The target is a putative Fis-like DNA-binding protein from bacteria.

Target sequence: MTREGPLAACVKTALERYFRQLDGEKATDLYDMVLAQIEKPLLEMVMSHVQSNQCKAAEILGINRNTLRKKLRAHGLSNDKPRKRPRRRK

Starting antibody Fv, numbered sequentially along its heavy (H:) and light (L:) chains: VH: EVQLVQSGAEVKKPGSSVKVSCKASGGNFTIAVISWVRQAPGQGLEWMGVINVVWGYANYAQKFQGRVTITADESTSTAYMELSSLRSEDTAVYYCARMLSPSFFSALAYWGQGTLVTVSS VL: NFMLTQPHSVSESPGKTVTISCTRSSGSITDSYVQWYQQRPGSAPTTVIYEDNKLFSGVPDRFSGSIDSSSNSASLTISGLKTEDEADYYCQSNDYLFRTTVFGGGTKLTVL

This is the structural model for those sequences.
Amino acid sequence: MTREGPLAACVKTALERYFRQLDGEKATDLYDMVLAQIEKPLLEMVMSHVQSNQCKAAEILGINRNTLRKKLRAHGLSNDKPRKRPRRRK
Amino acid sequence: EVQLVQSGAEVKKPGSSVKVSCKASGGNFTIAVISWVRQAPGQGLEWMGVINVVWGYANYAQKFQGRVTITADESTSTAYMELSSLRSEDTAVYYCARMLSPSFFSALAYWGQGTLVTVSS
Amino acid sequence: NFMLTQPHSVSESPGKTVTISCTRSSGSITDSYVQWYQQRPGSAPTTVIYEDNKLFSGVPDRFSGSIDSSSNSASLTISGLKTEDEADYYCQSNDYLFRTTVFGGGTKLTVL
């Protein structure tokens, strides 16, 4: 009987497949790829739970609102536009 | 040796969608990372997005978020890019490229021949 | 996001050396690798330089890449210019925060 939770088991299963498929290629970006796959559904589910209220989402996630906004943009879960980037400077 | 062969040229009306295919041969497609890049007439290269096949994870340029979907079919070794709500400014040659390593952050090493998509009324 | 700025065009005579610059607008040029691509008219791009200064397979060693952190730029240098080098050249790097690819605007090289 394993004490491993279902999330940890899923990660191990995915990594076992990944390493099996490499077939001599070098593994790379593994940390970022695993985090991105977990992070996206986490954000989707929490945002759905709080009906897109970013303040409540940040509280539930235990991260500050600016960090949440950056992560939502990185996963394409925000229609928020970057405000600090000048568009027609040249 | 990695080779990418793309689907043929298409002519589309504004408001429609286009789905371009990119069939890979050589190398192991399951661990491939495939980028999509377009080039409007007389313009530079514009990155659209990328897929890591083994993870089934895609990431998109913000400009195309919500209009572009990048997928892969391991059984046919084929990647796809679908662009919806087409406008005349979407007229371009669309390229697929396999990354040098299984990473979003390596070179676009192997390029398809390009697919011309023309959007006109 | 950052931008990569290239000169619109450069020209030089056969046998001479040309340098094409690629300047990063924010953050450091050393934060991520720089790649260089060649595109001849009517053709798909091909990789010339990867990981700042490594030659891609089949590329002549008269092509070289370099990084200058003080000017926040990368450079592609082509020595012994040949007429076949006439093409558009693009630099490219990555934004790790957004997991995106960034291309420079491209430089048209004319060999006179």

All structures and binding outcomes here are computed predictions, and none comes from an experiment.

Problem 1. The change L:p.Phe98Pro removes a ring that rests against target Arg73 and Ala74. True or false: this mutant is predicted to bind less tightly than the starting design.

Solution. True, by a wide margin, so the start remains the working design. The mutant cannot be placed reliably on the target. Proline may both sacrifice the ring's packing and distort CDR-L3.

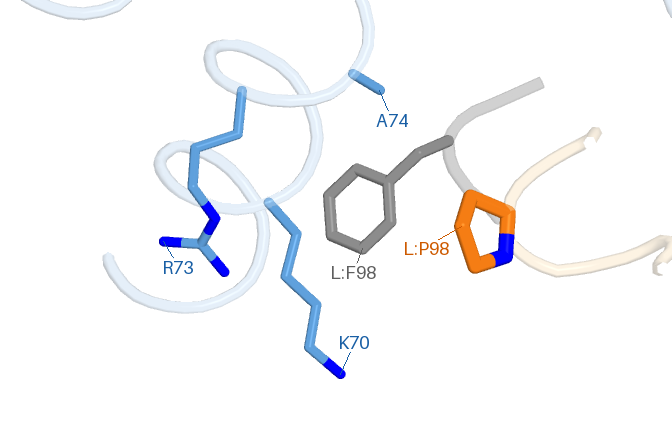
L:p.Phe98Pro is shown with the old side chain in gray, the new one in orange, and target Lys70, Arg73 and Ala74 in blue. Each close-up shows one of several predicted models, with close polar atoms joined by dashes; the text counts only contacts that most of the models share.

Problem 2. L:Tyr96, in CDR-L3, makes no lasting contact with the target. Good or bad for predicted binding: L:p.Tyr96Arg?

Solution. Very good, and this becomes the working design. The arginine forms a salt bridge with target Asp29. H:Ser103 also settles against that aspartate, and H:Trp55 gains a hydrogen bond to the backbone of target Ala14. The likely benefit is that an idle position now complements an acidic part of the target.

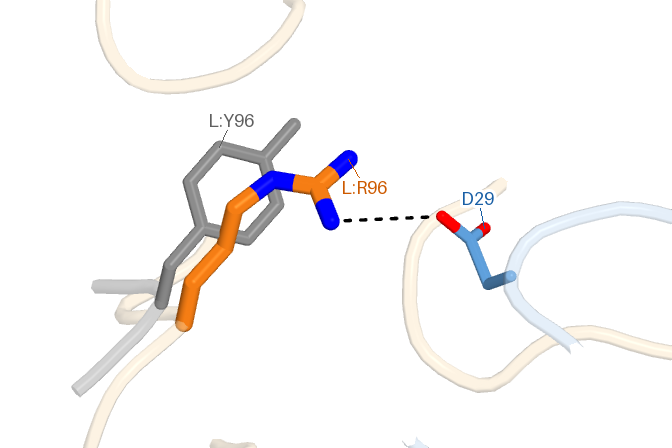
L:p.Tyr96Arg is shown with target Asp29.

Problem 3. In CDR-H2, H:Tyr57 lies against target Ala36, Gln37 and Lys40 and hydrogen-bonds to His75, while L:Arg96 pairs with target Asp29. Does H:p.Tyr57Trp with L:p.Arg96Ala favour predicted binding or disfavour it?

Solution. It strongly disfavours it, and neither change is kept. No dependable model of the complex emerges. Alanine cannot make the salt bridge and tryptophan may be too bulky, but their effects cannot be separated.

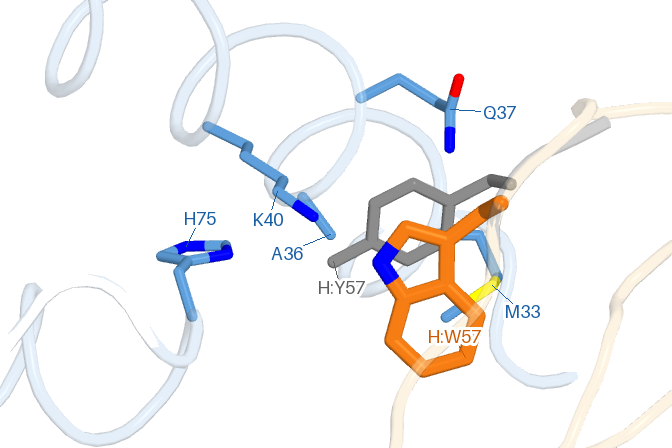
H:p.Tyr57Trp is shown with target Met33, Ala36, Gln37, Lys40 and His75.

Problem 4. H:p.Thr30Ser alters a CDR-H1 contact with target Gln21, and H:p.Phe105Thr a CDR-H3 contact with target Asp29. True or false: the mutant is predicted to bind less tightly than the working design.

Solution. True, so it is set aside. H:Ser30 has no stable partner, H:Thr105 only grazes target Thr28, and H:Asn28 loses its hydrogen bonds to target Gln21. Both new side chains are smaller, and packing gained elsewhere apparently fails to compensate.

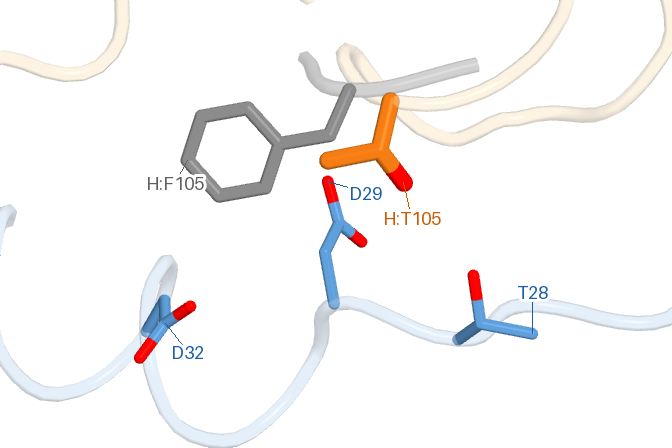
H:p.Phe105Thr is shown with target Thr28, Asp29 and Asp32.

Problem 5. H:Trp55 in CDR-H2 nestles among target Ala14, Leu15, Tyr18, Leu30, Met33, Val34 and Gln37. H:Pro102 in CDR-H3 merely brushes the target around Tyr18 and Glu25. Good or bad for predicted binding: H:p.Trp55Met with H:p.Pro102Met?

Solution. Bad, and the working design stands. The antibody shifts on the target. H:Met102 meets target Tyr18, Leu22 and Glu25, but H:Met55 packs against only Tyr18 and Met33, with a backbone hydrogen bond to Gln37. A slender methionine probably cannot cover this largely hydrophobic helical surface as tryptophan does, though either change could contribute.

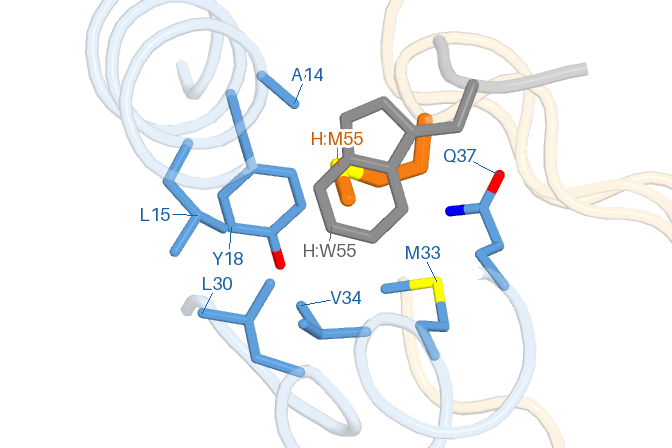
H:p.Trp55Met is shown with target Ala14, Leu15, Tyr18, Leu30, Met33, Val34 and Gln37.

Problem 6. H:Asn59 in CDR-H2 just reaches target Ala74, and H:Arg98 in CDR-H3 forms a salt bridge with target Glu25. Does H:p.Asn59Thr with H:p.Arg98Tyr favour modelled binding or disfavour it?

Solution. It disfavours it, and both are dropped. Threonine remains as marginal as asparagine, while tyrosine finds no steady contact. Losing the positive charge near target Glu25 is the more plausible cause.

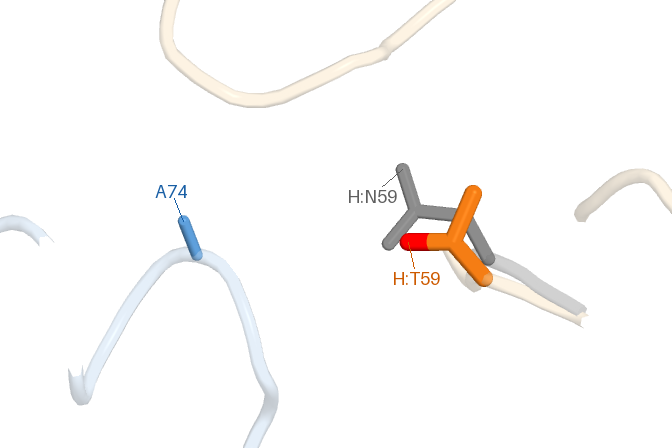
H:p.Asn59Thr is shown with target Ala74.

Problem 7. H:Val54 in CDR-H2 touches target Arg17 and hydrogen-bonds to it through the backbone, and H:Phe105 leans on target Asp29. True or false: the mutant with H:p.Val54Ile and H:p.Phe105Tyr is predicted to bind less tightly than the working design.

Solution. False; it is predicted to bind more tightly, and both changes are carried forward. Isoleucine keeps valine's contacts and extends to target Tyr18 and Gln21. Tyrosine stays on target Asp29 and adds packing and a hydrogen bond with Asp32. Each small addition preserves a fit and builds on it, so either or both may account for the gain.

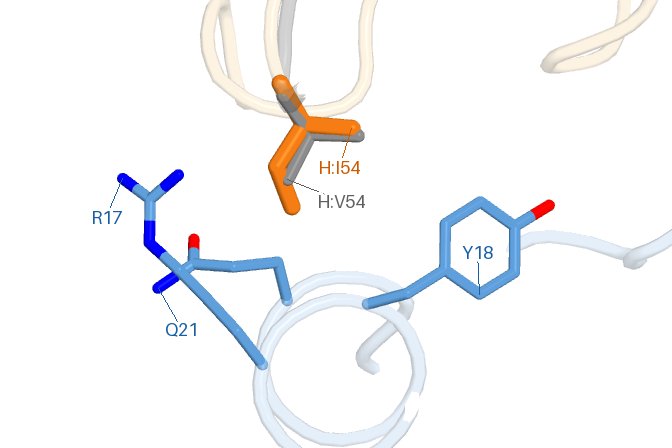
H:p.Val54Ile is shown with target Arg17, Tyr18 and Gln21.

Problem 8. H:Ser103 in CDR-H3 sits against target Asp29 and hydrogen-bonds to it. Good or bad for predicted binding: H:p.Ser103Lys?

Solution. Very bad, so serine stays. Lysine lies against target Thr28 instead of pairing with Asp29. Further off, H:Ile31 loses target Tyr18, H:Ile54 its hydrogen bond to Arg17, and H:Trp55 its contact with Met33. A long side chain seems to unsettle the fit, even when its charge looks suitable.

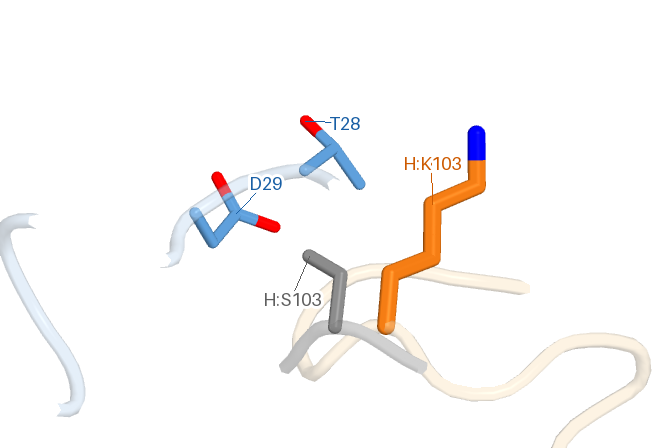
H:p.Ser103Lys is shown with target Thr28 and Asp29.

Problem 9. H:p.Ser103Gln replaces the same partner of target Asp29, and L:p.Phe98Gln replaces the ring on target Arg73 and Ala74. Does the pair favour predicted binding or disfavour it?

Solution. It heavily disfavours it and is discarded. H:Gln103 hydrogen-bonds to target Thr28 rather than Asp29, and L:Gln98 scarcely reaches the ring's former partners. H:Ile31 and H:Ile54 lose the same contacts as with lysine, again suggesting that H:103 needs a short residue, although the lost ring may matter too.

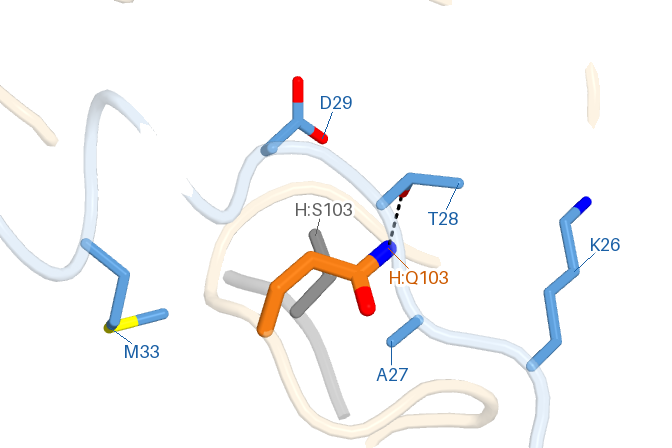
H:p.Ser103Gln is shown with target Lys26, Ala27, Thr28, Asp29 and Met33.

Problem 10. H:Ile31 in CDR-H1 contacts target Tyr18, Gln21 and Leu22, and H:Arg98 pairs with target Glu25. Good or bad for computed binding: H:p.Ile31Met with H:p.Arg98Glu?

Solution. Bad, and the working design is unchanged. Methionine keeps the same neighbours, whereas glutamate makes no lasting contact. This points to the charge reversal, which puts an acid near the target's own glutamate.

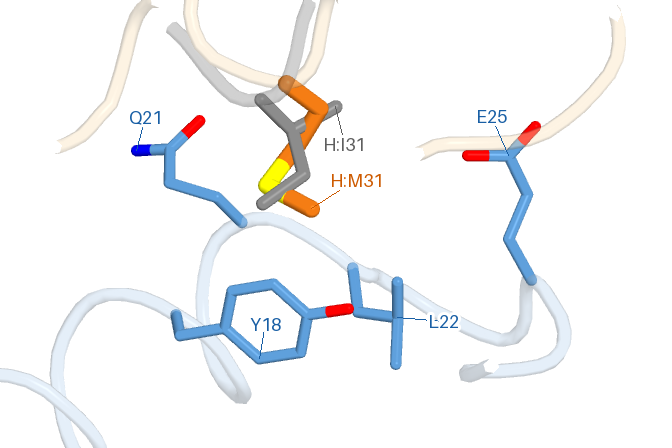
H:p.Ile31Met is shown with target Tyr18, Gln21, Leu22 and Glu25.

Problem 11. L:Leu97 in CDR-L3 only skims target Ala74. True or false: the L:p.Leu97Asp mutant is predicted to bind less tightly than the working design.

Solution. False; predicted binding is roughly equal, and leucine is retained. Aspartate reaches target Lys70 and forms a salt bridge. Perhaps this only repays the cost of drawing the charges away from water, so a new contact need not be a gain.

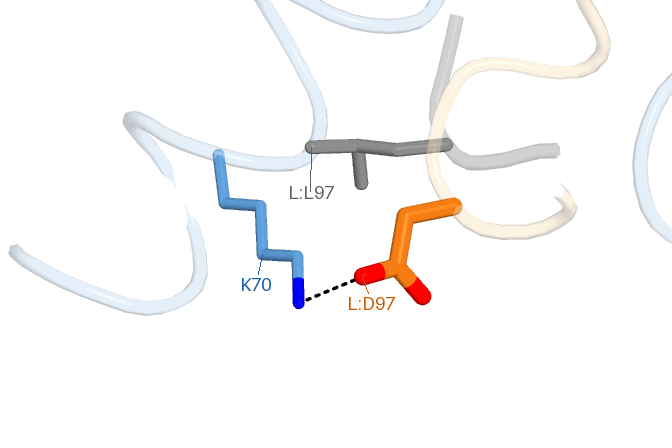
L:p.Leu97Asp is shown with target Lys70.

Problem 12. H:Asn52 in CDR-H2 has no steady contact in the working design. L:Arg99 in CDR-L3 touches target Ala36 and forms a salt bridge with Asp32. Does H:p.Asn52Ile with L:p.Arg99Tyr favour predicted binding or disfavour it?

Solution. It favours it, giving a new working design. Isoleucine meets target Met33, while tyrosine spans target Asp32, Ala36, Glu39 and His75 and hydrogen-bonds to Glu39. H:Pro102 also engages target Tyr18 and Glu25, and L:Arg96 trades its bridge to Asp29 for one to Asp32. Broader packing on the target's helices probably outweighs the lost charge, though neither change can be credited alone.

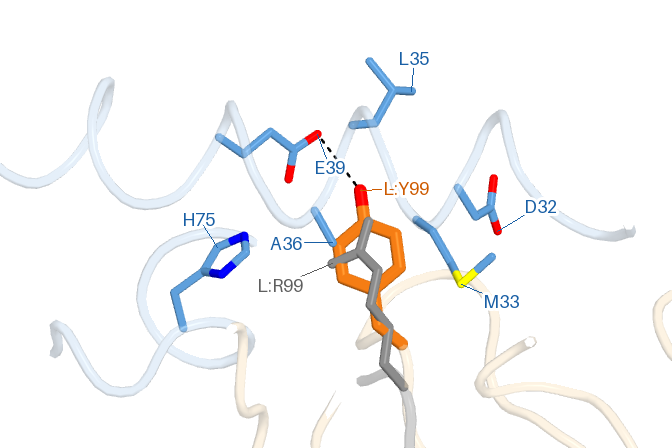
L:p.Arg99Tyr is shown with target Asp32, Met33, Leu35, Ala36, Glu39 and His75.

Problem 13. H:Tyr57 now rests on target Ala36 and Gln37, and L:Phe98 on target Lys70 and Ala74. True or false: the mutant with H:p.Tyr57Val and L:p.Phe98Ile is expected to bind less tightly than the working design.

Solution. True, so both rings stay. Valine holds only target Gln37, while isoleucine keeps both of phenylalanine's partners. H:Trp55 exchanges target Val34 for Gln37, and L:Tyr99 loses target His75. Smaller, branched side chains may fill these sites less well than flat rings.

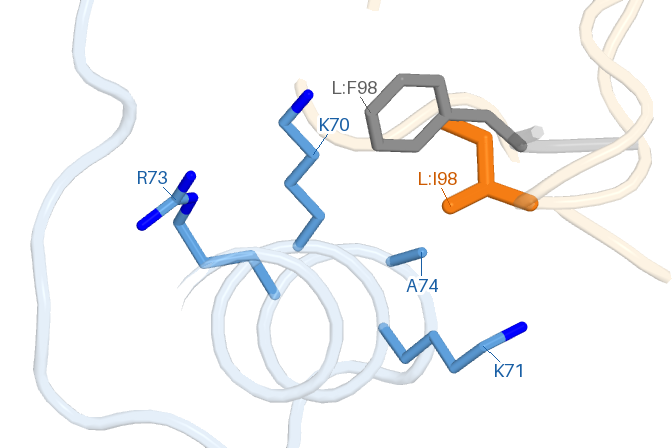
L:p.Phe98Ile is shown with target Lys70, Lys71, Arg73 and Ala74.

Problem 14. H:Tyr57 contacts target Ala36 and Gln37, while H:Ser101 in CDR-H3 lightly brushes target Lys26 and Thr28. Good or bad for predicted binding: H:p.Tyr57Phe with H:p.Ser101Leu?

Solution. Neither good nor bad, and the pair is not adopted. Phenylalanine preserves the tyrosine's packing, and leucine makes fuller contact with target Lys26 and Thr28. Unless the effects cancel, the tyrosine hydroxyl seems dispensable and extra bulk against this target loop adds little.

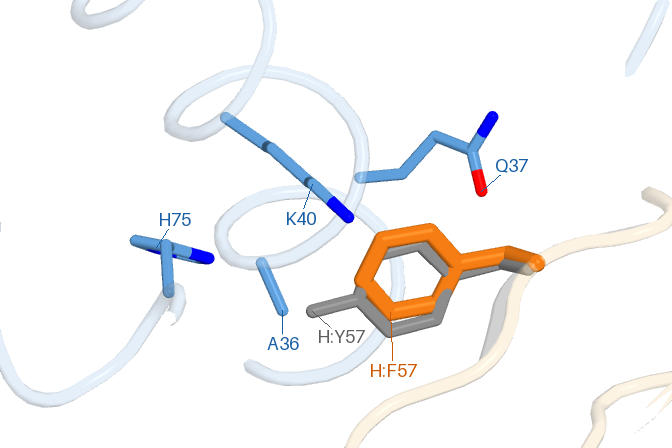
H:p.Tyr57Phe is shown with target Ala36, Gln37, Lys40 and His75.

Problem 15. H:Tyr105 covers target Asp29 and Asp32, hydrogen-bonding to the latter, and L:Phe98 lies on target Lys70 and Ala74. Does H:p.Tyr105Asn with L:p.Phe98Val favour modelled binding or disfavour it?

Solution. It sharply disfavours it, and neither is kept. Asparagine retains the hydrogen bond to target Asp32 but not the packing against it, and H:Ser103 loses its bond to Asp29. Valine touches the same residues as phenylalanine. The contacts only partly explain so large a drop, which may reflect the lost aromatic surface.

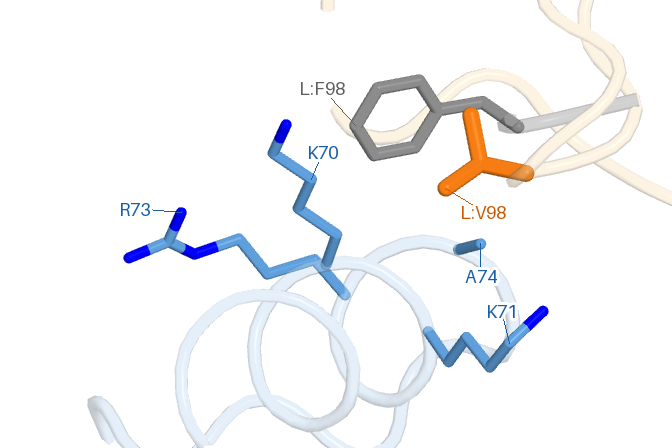
L:p.Phe98Val is shown with target Lys70, Lys71, Arg73 and Ala74.

Problem 16. H:p.Arg98Met removes the charged partner of target Glu25, and L:p.Tyr99Asn removes the ring across target Asp32, Ala36, Glu39 and His75. True or false: the mutant is predicted to bind less tightly than the working design.

Solution. True, by a large margin, and it is set aside. Methionine has no stable contact, and asparagine hardly reaches target Asp32 and Ala36. L:Arg96 regains its bridge to target Asp29, but that apparently cannot offset the lost charge, packing and hydrogen bond.

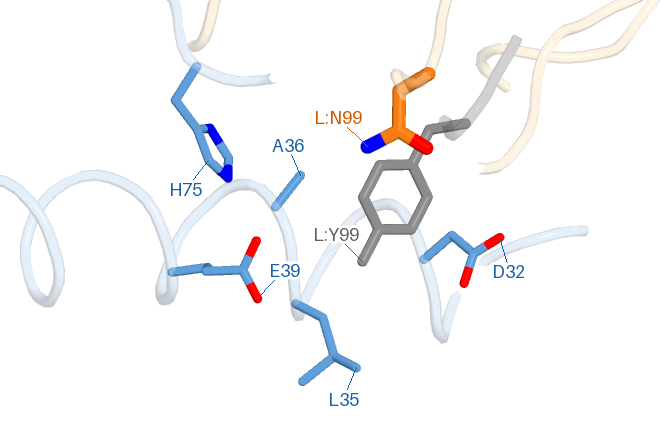
L:p.Tyr99Asn is shown with target Asp32, Leu35, Ala36, Glu39 and His75.

Problem 17. H:Arg98 holds its salt bridge with target Glu25. Good or bad for predicted binding: H:p.Arg98Lys?

Solution. Neither, and arginine stays. Lysine makes only glancing contact with target Glu25. Since the mutants with tyrosine, glutamate or methionine here all fare worse, positive charge may matter more than a well-formed bridge, though each of those carries a second change.

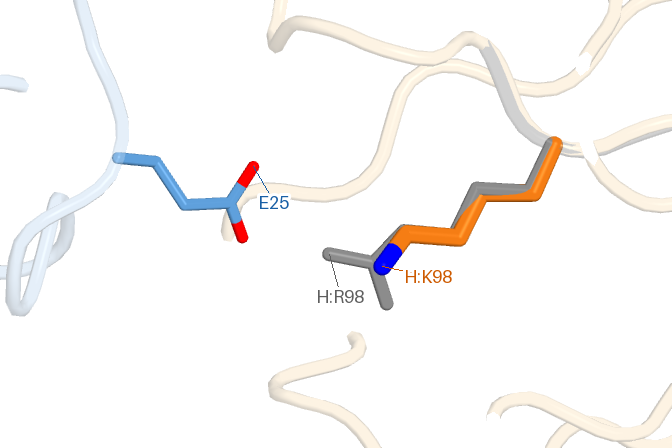
H:p.Arg98Lys is shown with target Glu25.

The best design overall is mutant 12, which carries H:p.Asn52Ile, H:p.Val54Ile, H:p.Phe105Tyr, L:p.Tyr96Arg and L:p.Arg99Tyr. It is predicted to bind far better than the start, and its interface is modelled with confidence.

Final sequence: VH: EVQLVQSGAEVKKPGSSVKVSCKASGGNFTIAVISWVRQAPGQGLEWMGVIIVIWGYANYAQKFQGRVTITADESTSTAYMELSSLRSEDTAVYYCARMLSPSFYSALAYWGQGTLVTVSS VL: NFMLTQPHSVSESPGKTVTISCTRSSGSITDSYVQWYQQRPGSAPTTVIYEDNKLFSGVPDRFSGSIDSSSNSASLTISGLKTEDEADYYCQSNDRLFYTTVFGGGTKLTVL

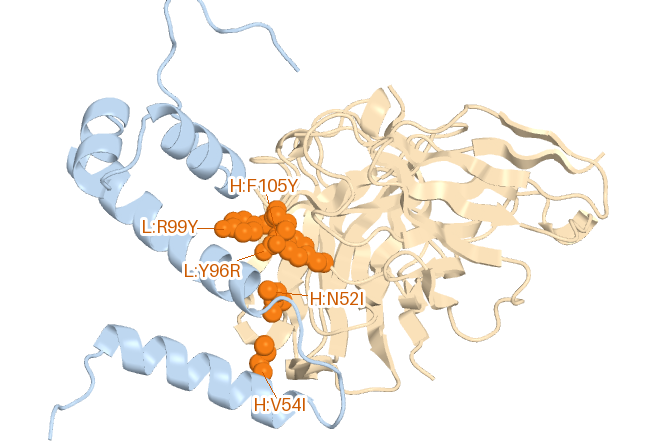
The whole final complex is shown with the target in pale blue, the binder in pale orange and the side chains that differ from the start as orange spheres.

Against the target's helices, the predictions favour broad hydrophobic and aromatic packing. H:Trp55 covers the patch around target Leu15, Tyr18, Met33 and Val34, supported by isoleucines at H:31, H:52 and H:54. Rings are preferred at H:57, where tyrosine or phenylalanine seems to serve, at L:98 against target Lys70 and Ala74, and at L:99, where tyrosine also hydrogen-bonds to target Glu39.

Along the target's acidic stretch, they favour well-placed positive charges and hydroxyls: arginine or lysine at H:98 near Glu25, arginine at L:96 near Asp29 and Asp32, a small serine at H:103 for Asp29, and tyrosine at H:105 for Asp32.

They argue against lengthening H:Ser103, putting proline at L:98, removing either positive charge, or swapping the interface rings for smaller, non-aromatic side chains. Extra contacts from L:97 and H:101 bring no evident benefit. The preferences for L:Arg96 and H:Ser103, and against L:Pro98, are the clearest because single changes support them, while most others are inferred from pairs.